Reading antibody mutations against a DUF4926 domain

A glutamine on one of the target's strands stood out in the binding site, because both chains of the starting antibody touched it. Around it lay leucines, isoleucines and tyrosines, along with several aspartates. The target was a DUF4926 domain-containing protein from Cyanobacteriota, and the binder was an antibody Fv. All structures and binding outcomes here were predicted by computation, and none was measured.

Target sequence: MDIGDLVRLRQPFSPEPNSERTYSYGIIAGIVWSEDASPPSSPAEIVLYLYDLDTQQIYVDSAGLQAIYAFRPDELELL

Starting design: VH: QVQLQESGPGLVKPSETLSLTCTVSGFSISHKFYHWVRQAPGKGLEWLGVIWYTGRAAYNTPFTSRLTISVDTSKNQFSLKLSSVTAADTAVYYCARMDSMALHHWGQGTLVTVSS VL: EIVLTQSPDFQSVTPKEKVTITCRASQSVARFLHWYQQKPDQSPKLLIKHISESVSGIPSRFSGSGSGTDFTLTINSLEAEDAATYYCQQTMQVPQTFGQGTKLEIK

Binder residues carry H: for the heavy chain or L: for the light, and target residues have no prefix. Numbering runs sequentially along each chain and follows no antibody scheme. Each mutant was built on, and compared with, the best design so far, called the template.

At the start, H:Phe33 in CDR-H1 lay against Leu6, Tyr51, Leu53 and that shared glutamine, Gln56. In CDR-H3, H:Met101 met Gly4 and Ile27, while L:Met92 in CDR-L3 rested on Ile58 and Gln66.

Let's talk about serine in place of H:Trp52 with valine in place of H:Arg56, both in CDR-H2. The pair hurt predicted binding. The tryptophan had covered Leu6, Leu53 and Leu79, and the arginine had formed a salt bridge with Asp54. The mutant could not be placed reliably on the target. Removing a broad ring from three leucines was a plausible cause, though the two mutations were not separated.

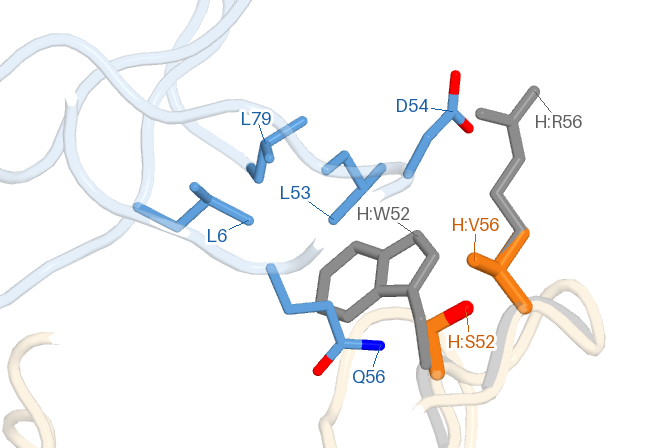
Serine in place of H:Trp52 and valine in place of H:Arg56, laid onto the template's pose, with old side chains gray, new ones orange and target residues Leu6, Leu53, Asp54, Gln56 and Leu79 blue. Here and below, any dashes link polar atoms that lie close in one sampled model; only those that persist from model to model count as bonds in the text.

Here's the takeaway for valine in place of H:Ser100 with glycine in place of L:Ala30: predicted binding deteriorated. The CDR-H3 serine had sat against Gly4 and hydrogen-bonded to Asp5, while the CDR-L1 alanine had touched Tyr49. No trustworthy complex emerged. Branched valine may have crowded the target backbone, or glycine may have loosened its own loop.

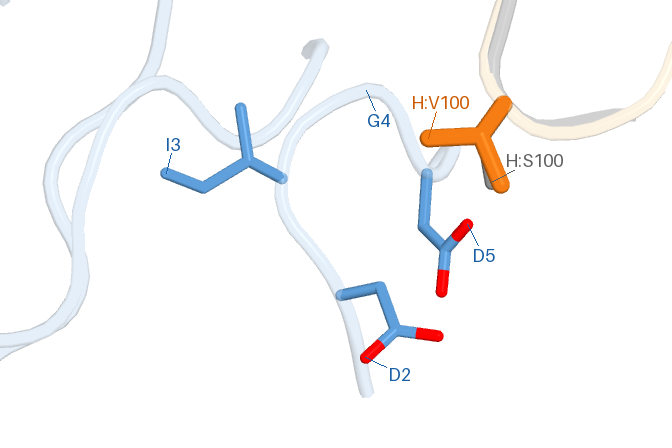
Valine in place of H:Ser100, laid onto the template's pose beside Asp2, Ile3, Gly4 and Asp5.

The mutant with asparagine in place of H:Ala58 was classed as affinity-enhancing in the prediction. Alanine at this CDR-H2 position had reached only Gln56. Asparagine kept that contact, added Thr55 and hydrogen-bonded to the backbone of Asp54, suggesting that a short amide suited the polar edge of this target loop. The mutant became the template.

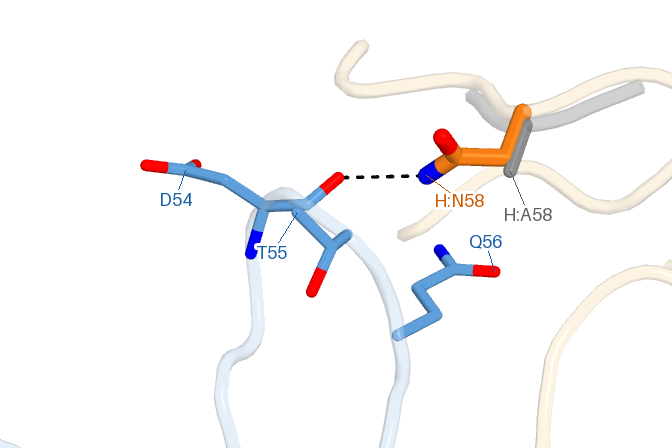
Asparagine in place of H:Ala58, beside Asp54, Thr55 and Gln56.

With threonine in place of H:Val50 and proline in place of H:Ser100, the modelled interface was likely far worse than the template's. The CDR-H2 valine had touched Gln56, and the serine had engaged Gly4 and Asp5. The mutant had no dependable bound arrangement. Proline lacks a hydroxyl and restricts the backbone, so it may have distorted CDR-H3, but this pair alone could not assign blame.

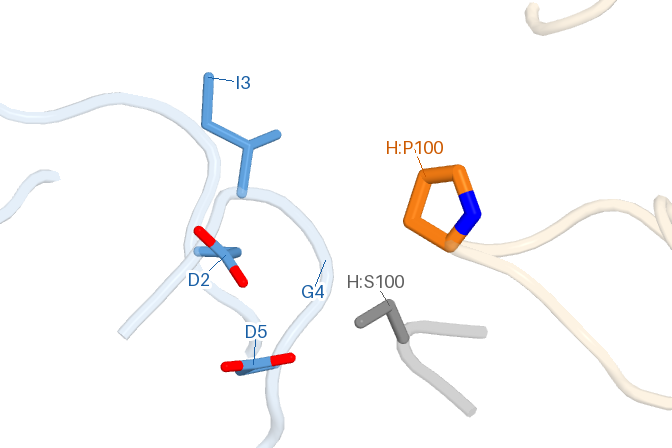
Proline in place of H:Ser100, near Asp2, Ile3, Gly4 and Asp5.

Consider isoleucine in place of H:Arg56 with phenylalanine in place of L:Arg31. Together they greatly helped predicted binding. Isoleucine gave up the salt bridge to Asp54 but lay against both Leu53 and Asp54, with a backbone hydrogen bond to Gln56. In CDR-L1, where arginine had touched only Ile3, phenylalanine also reached Ala29 and Tyr49. Nearby, H:Asn58 gained a hydrogen bond to Gln56 and L:His50 met Ile3, while H:Val50 eased away from Gln56. Nonpolar side chains probably suited these partly oily surfaces better than arginines, though neither mutation could be credited alone. Both were carried forward.

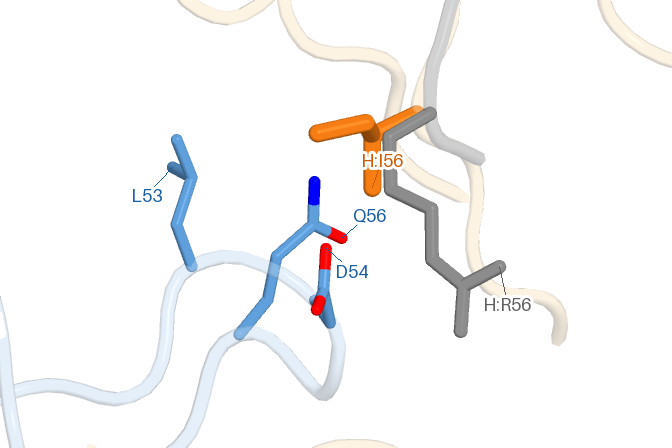
Isoleucine in place of H:Arg56, with Leu53, Asp54 and Gln56.

For aspartate in place of H:Asn58 with tyrosine in place of L:Ser28, the takeaway was a steep fall in predicted binding. Aspartate lost the asparagine's hydrogen bonds and only grazed Asp54, Thr55 and Gln56. In CDR-L1, tyrosine likewise lost the serine's bonds to Gln66. L:Ala30 also left Gln66, and L:Met92 lost a backbone bond to Ile58. New contacts from H:His31 to Leu79 and L:Phe31 to Gly4 did not compensate. Repulsion from Asp54, the tyrosine's bulk, or both may have been responsible.

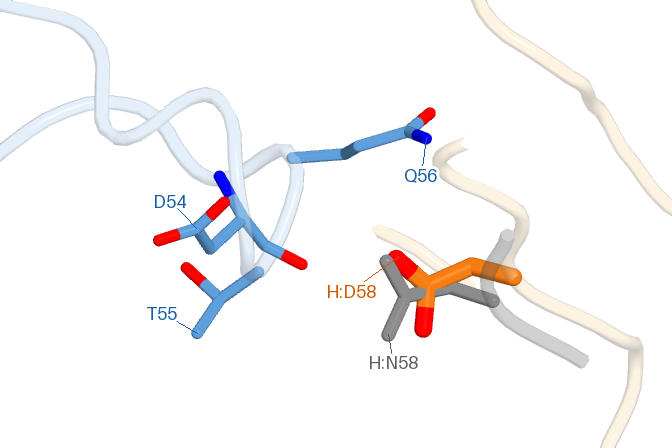
Aspartate in place of H:Asn58, near Asp54, Thr55 and Gln56.

The mutant combining threonine in place of H:Val50 with alanine in place of H:Ser100 was predicted to be about affinity-neutral, leaving the template unchanged. Threonine rested on Gln56, which valine now only brushed. Alanine kept Gly4 but lost the hydrogen bond to Asp5. Elsewhere, H:His31 reached Leu79, H:Met101 reached Tyr51, and H:Ile56 lost its backbone bond to Gln56. The serine's hydroxyl thus seemed dispensable, and tolerance of the same threonine pointed to proline as the earlier problem.

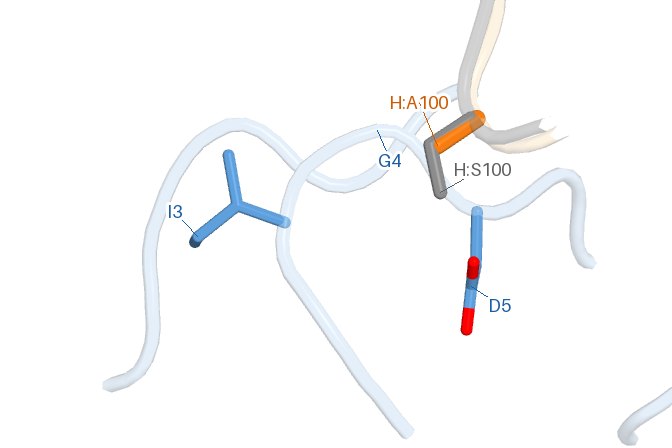
Alanine in place of H:Ser100, beside Ile3, Gly4 and Asp5.

With asparagine in place of H:His31 and asparagine in place of L:Ser28, the computed interface was likely better than the template's. In CDR-H1, histidine had made no lasting contact, whereas asparagine settled against Leu79. The light-chain asparagine kept the backbone hydrogen bond to Gln66 but lost the serine's second bond. The Leu79 contact offered a possible explanation, although neither mutation was tested alone. Both entered the template.

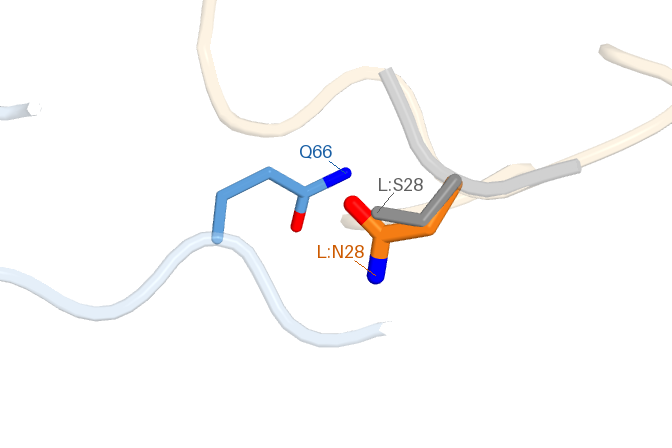
Asparagine in place of L:Ser28, next to Gln66.

Let's turn to glutamate in place of H:Asn58. It hurt predicted binding. Glutamate still lay against Thr55 and Gln56, but the hydrogen bonds to Gln56 and the Asp54 backbone disappeared. An amide can donate hydrogen bonds and a carboxylate cannot. That difference, along with negative charge near Asp54, could account for both acidic replacements tried here.

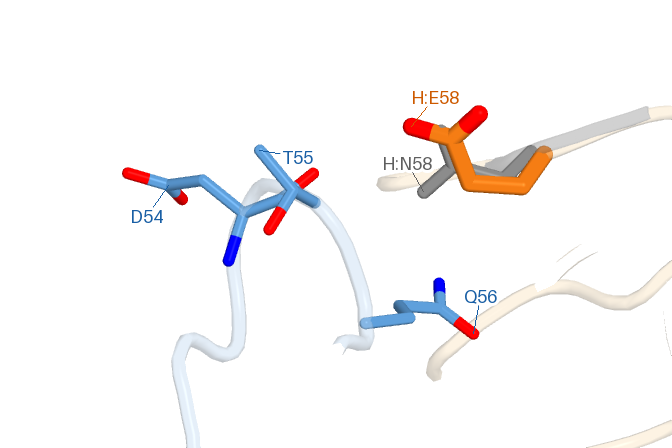
Glutamate in place of H:Asn58, with Asp54, Thr55 and Gln56.

Here's the takeaway for valine in place of H:Ile56: predicted binding held roughly steady, and isoleucine stayed. One carbon smaller, valine lost Leu53 but retained the Asp54 contact and the backbone bond to Gln56. Reaching Leu53 from here apparently mattered little. This also cast more suspicion on the loss of H:Trp52 in the first mutant, although the template had since changed.

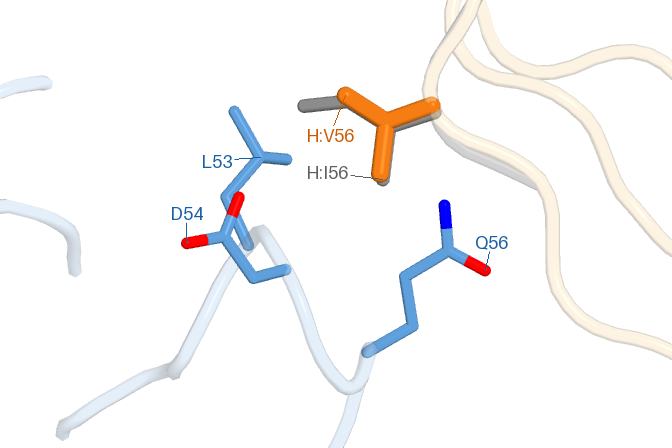
Valine in place of H:Ile56, near Leu53, Asp54 and Gln56.

The mutant with methionine in place of H:Ser100 and valine in place of L:Ala30 was classed as affinity-reducing in the prediction. Methionine kept Gly4 and reached Asp2 but lost the bond to Asp5. Valine touched Tyr49 and Gln66, just as alanine had. Since alanine at H:100 had shed the same bond without evident cost, added bulk at one or both positions seemed the likelier cause.

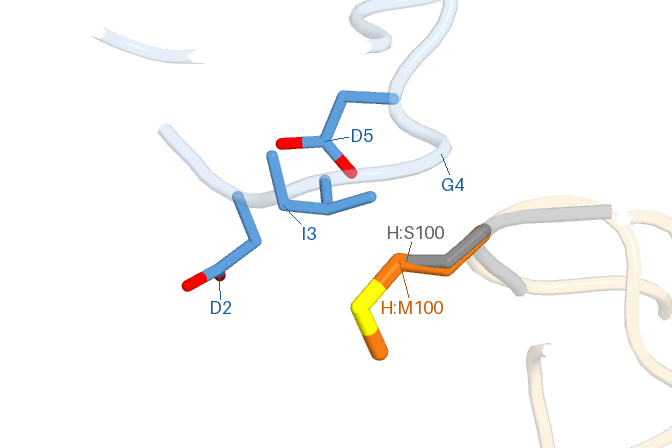
Methionine in place of H:Ser100, beside Asp2, Ile3, Gly4 and Asp5.

For tyrosine in place of L:Val94, the modelled interface was likely far worse than the template's. This CDR-L3 valine had nestled against Gln56 and made a backbone hydrogen bond to Gln57. Tyrosine lost that bond and only skimmed Thr55 and Gln56. The ring was probably too large to let the loop approach closely.

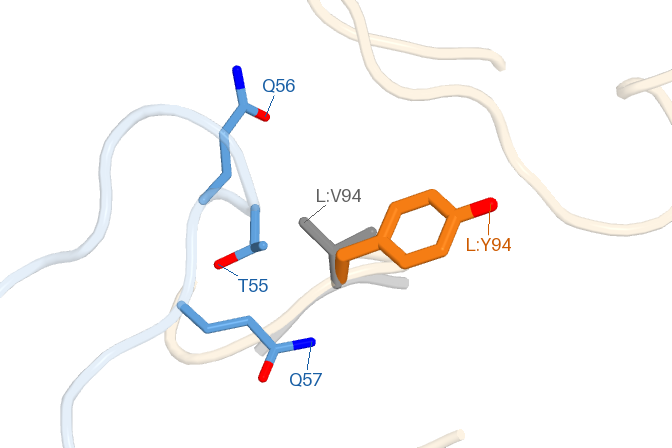
Tyrosine in place of L:Val94, with Thr55, Gln56 and Gln57.

Now consider isoleucine in place of L:Phe31. It made little difference to predicted binding, so phenylalanine was retained. The ring had spanned Ile3, Ala29 and Tyr49, while isoleucine touched only Tyr49. The shrinking contact did not explain the even result, but a hydrophobic residue against Tyr49 may have been enough.

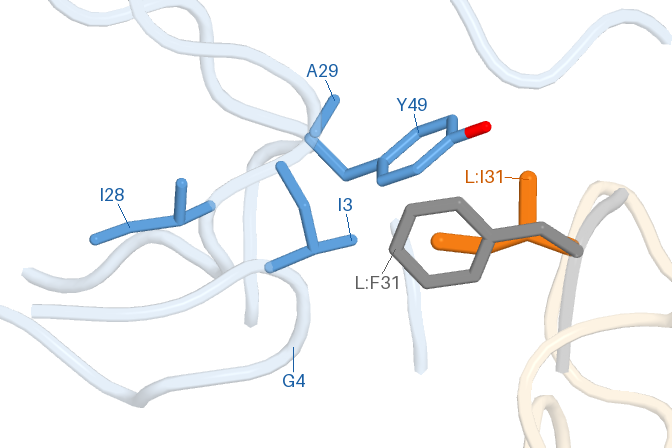
Isoleucine in place of L:Phe31, near Ile3, Gly4, Ile28, Ala29 and Tyr49.

The takeaway for tryptophan in place of H:Ile56 was that expected binding deteriorated. Tryptophan kept Asp54 and the backbone bond to Gln56 while losing Leu53, just as the tolerated valine had. This time, however, H:Trp52 also lost Leu79 and L:Val94 lost Gln56, suggesting that the large ring disturbed the fit beyond its own position.

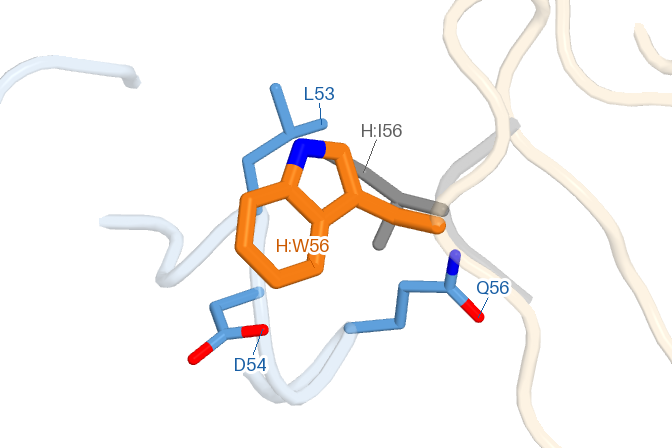
Tryptophan in place of H:Ile56, beside Leu53, Asp54 and Gln56.

The mutant carrying isoleucine in place of H:Ser100 and leucine in place of L:Phe32 was computed to be affinity-reducing. Isoleucine touched Gly4 and Asp5 without the serine's hydrogen bond. The CDR-L1 phenylalanine had bridged Ile27, Tyr49 and Ile58, whereas leucine scarcely reached Ile58. H:Met101 and L:Phe31 picked up Gly4, and L:Ala30 lost Gln66. Uncovering the hydrophobic patch was a plausible cost, as was extra bulk in CDR-H3.

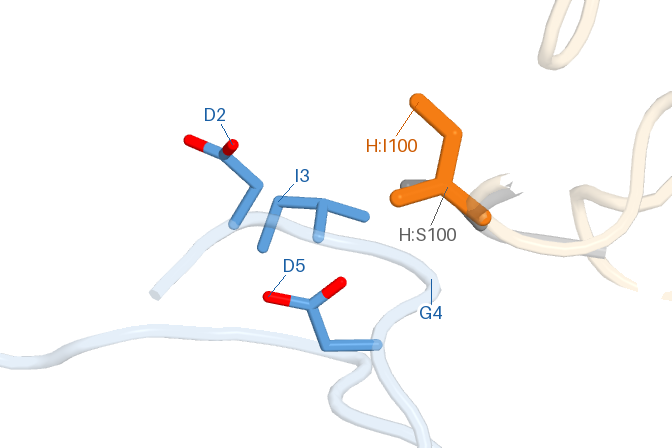
Isoleucine in place of H:Ser100, with Asp2, Ile3, Gly4 and Asp5.

With threonine in place of L:Val94, the predicted interface was likely on a par with the template's, and valine stayed. Threonine preserved the backbone bond to Gln57 and exchanged the Gln56 contact for a hydrogen bond to the Thr55 backbone. Its valine-like size and branching probably let the loop sit where tyrosine had not.

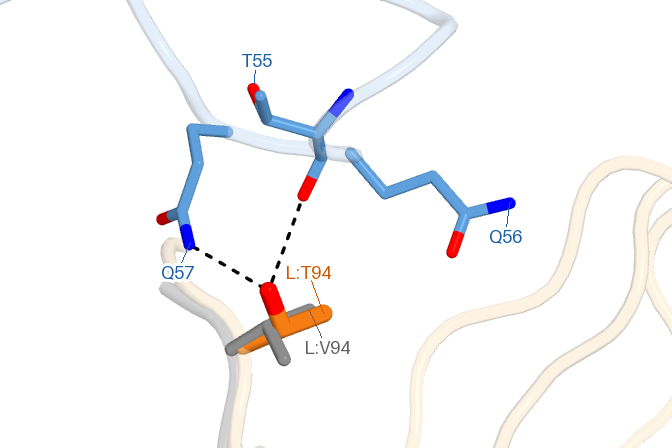
Threonine in place of L:Val94, near Thr55, Gln56 and Gln57.

Let's talk about tyrosine in place of H:Asn31 with tryptophan in place of L:His50. The combination hurt modelled binding. Tyrosine made only glancing contact with Leu79, where asparagine had rested. In CDR-L2, tryptophan extended the histidine's Ile3 contact to Gly4 and Ile27. Either the weakened Leu79 contact or crowding by the larger rings could have outweighed that extra coverage.

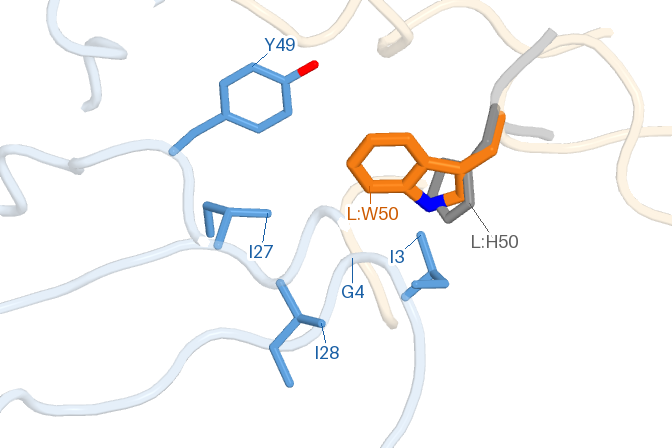
Tryptophan in place of L:His50, beside Ile3, Gly4, Ile27, Ile28 and Tyr49.

Here's the takeaway for leucine in place of H:Ile51 with tyrosine in place of L:Phe32: predicted binding deteriorated sharply. The CDR-H2 isoleucine had hardly met Gln56, while the phenylalanine had sat among Ile27, Tyr49 and Ile58. The mutant's placement was too uncertain to reveal new contacts. Burying a hydroxyl in that patch may have been costly, though leucine could also have reshaped CDR-H2.

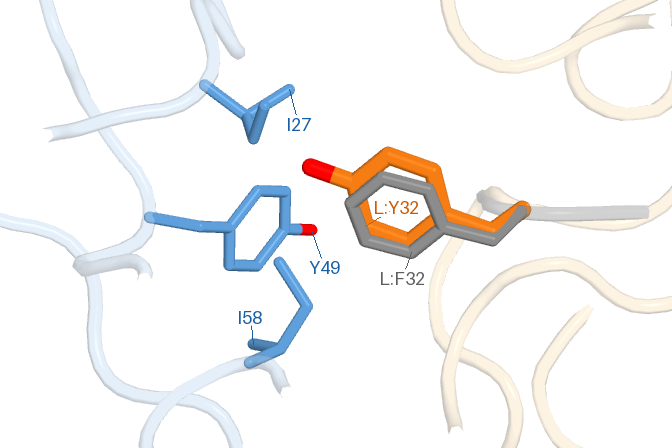
Tyrosine in place of L:Phe32, laid onto the template's pose with Ile27, Tyr49 and Ile58.

The best design overall was the last template, predicted to bind far better than the start and with a confidently modelled interface. It carried asparagine in place of each of H:His31, H:Ala58 and L:Ser28, isoleucine in place of H:Arg56, and phenylalanine in place of L:Arg31.

Final design: VH: QVQLQESGPGLVKPSETLSLTCTVSGFSISNKFYHWVRQAPGKGLEWLGVIWYTGIANYNTPFTSRLTISVDTSKNQFSLKLSSVTAADTAVYYCARMDSMALHHWGQGTLVTVSS VL: EIVLTQSPDFQSVTPKEKVTITCRASQNVAFFLHWYQQKPDQSPKLLIKHISESVSGIPSRFSGSGSGTDFTLTINSLEAEDAATYYCQQTMQVPQTFGQGTKLEIK

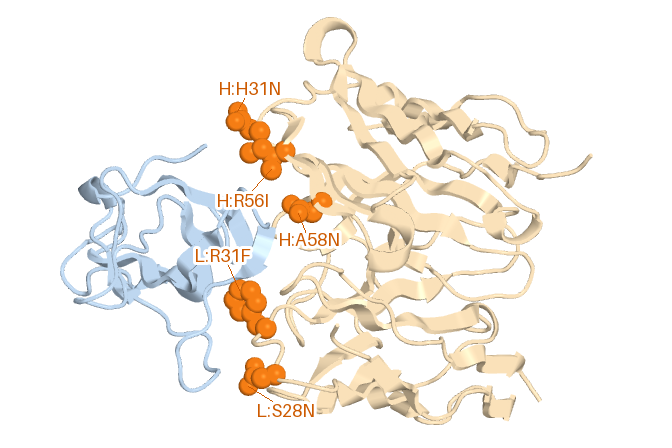
The whole final complex, with the target pale blue, the binder pale orange and side chains that differ from the start as orange spheres.

Against this target, the predictions favored aromatic cover for two hydrophobic patches: H:Phe33 and H:Trp52 over the area around Leu6 and Leu53, and L:Phe32 over Ile27, Tyr49 and Ile58, flanked by H:Met101 and L:Met92. H:Phe33 and the methionines were never varied, and H:Trp52 and L:Phe32 changed only in double mutants, all of which fell behind. Around Gln56, the models preferred a neutral, hydrogen-bonding asparagine at H:58, isoleucine or valine at H:56, and compact valine or threonine at L:94. They also favored phenylalanine or isoleucine at L:31, small serine or alanine at H:100 against Gly4, and, as a pair, asparagines at H:31 and L:28.

The predictions argued against acids at H:58, large rings at H:56 or L:94, and keeping both arginines at H:56 and L:31. On the evidence of double mutants, proline and larger hydrophobic residues at H:100 were also best avoided. Overall, they favored keeping the aromatic anchors and surrounding them with uncharged side chains compact enough to let the loops lie close to the target.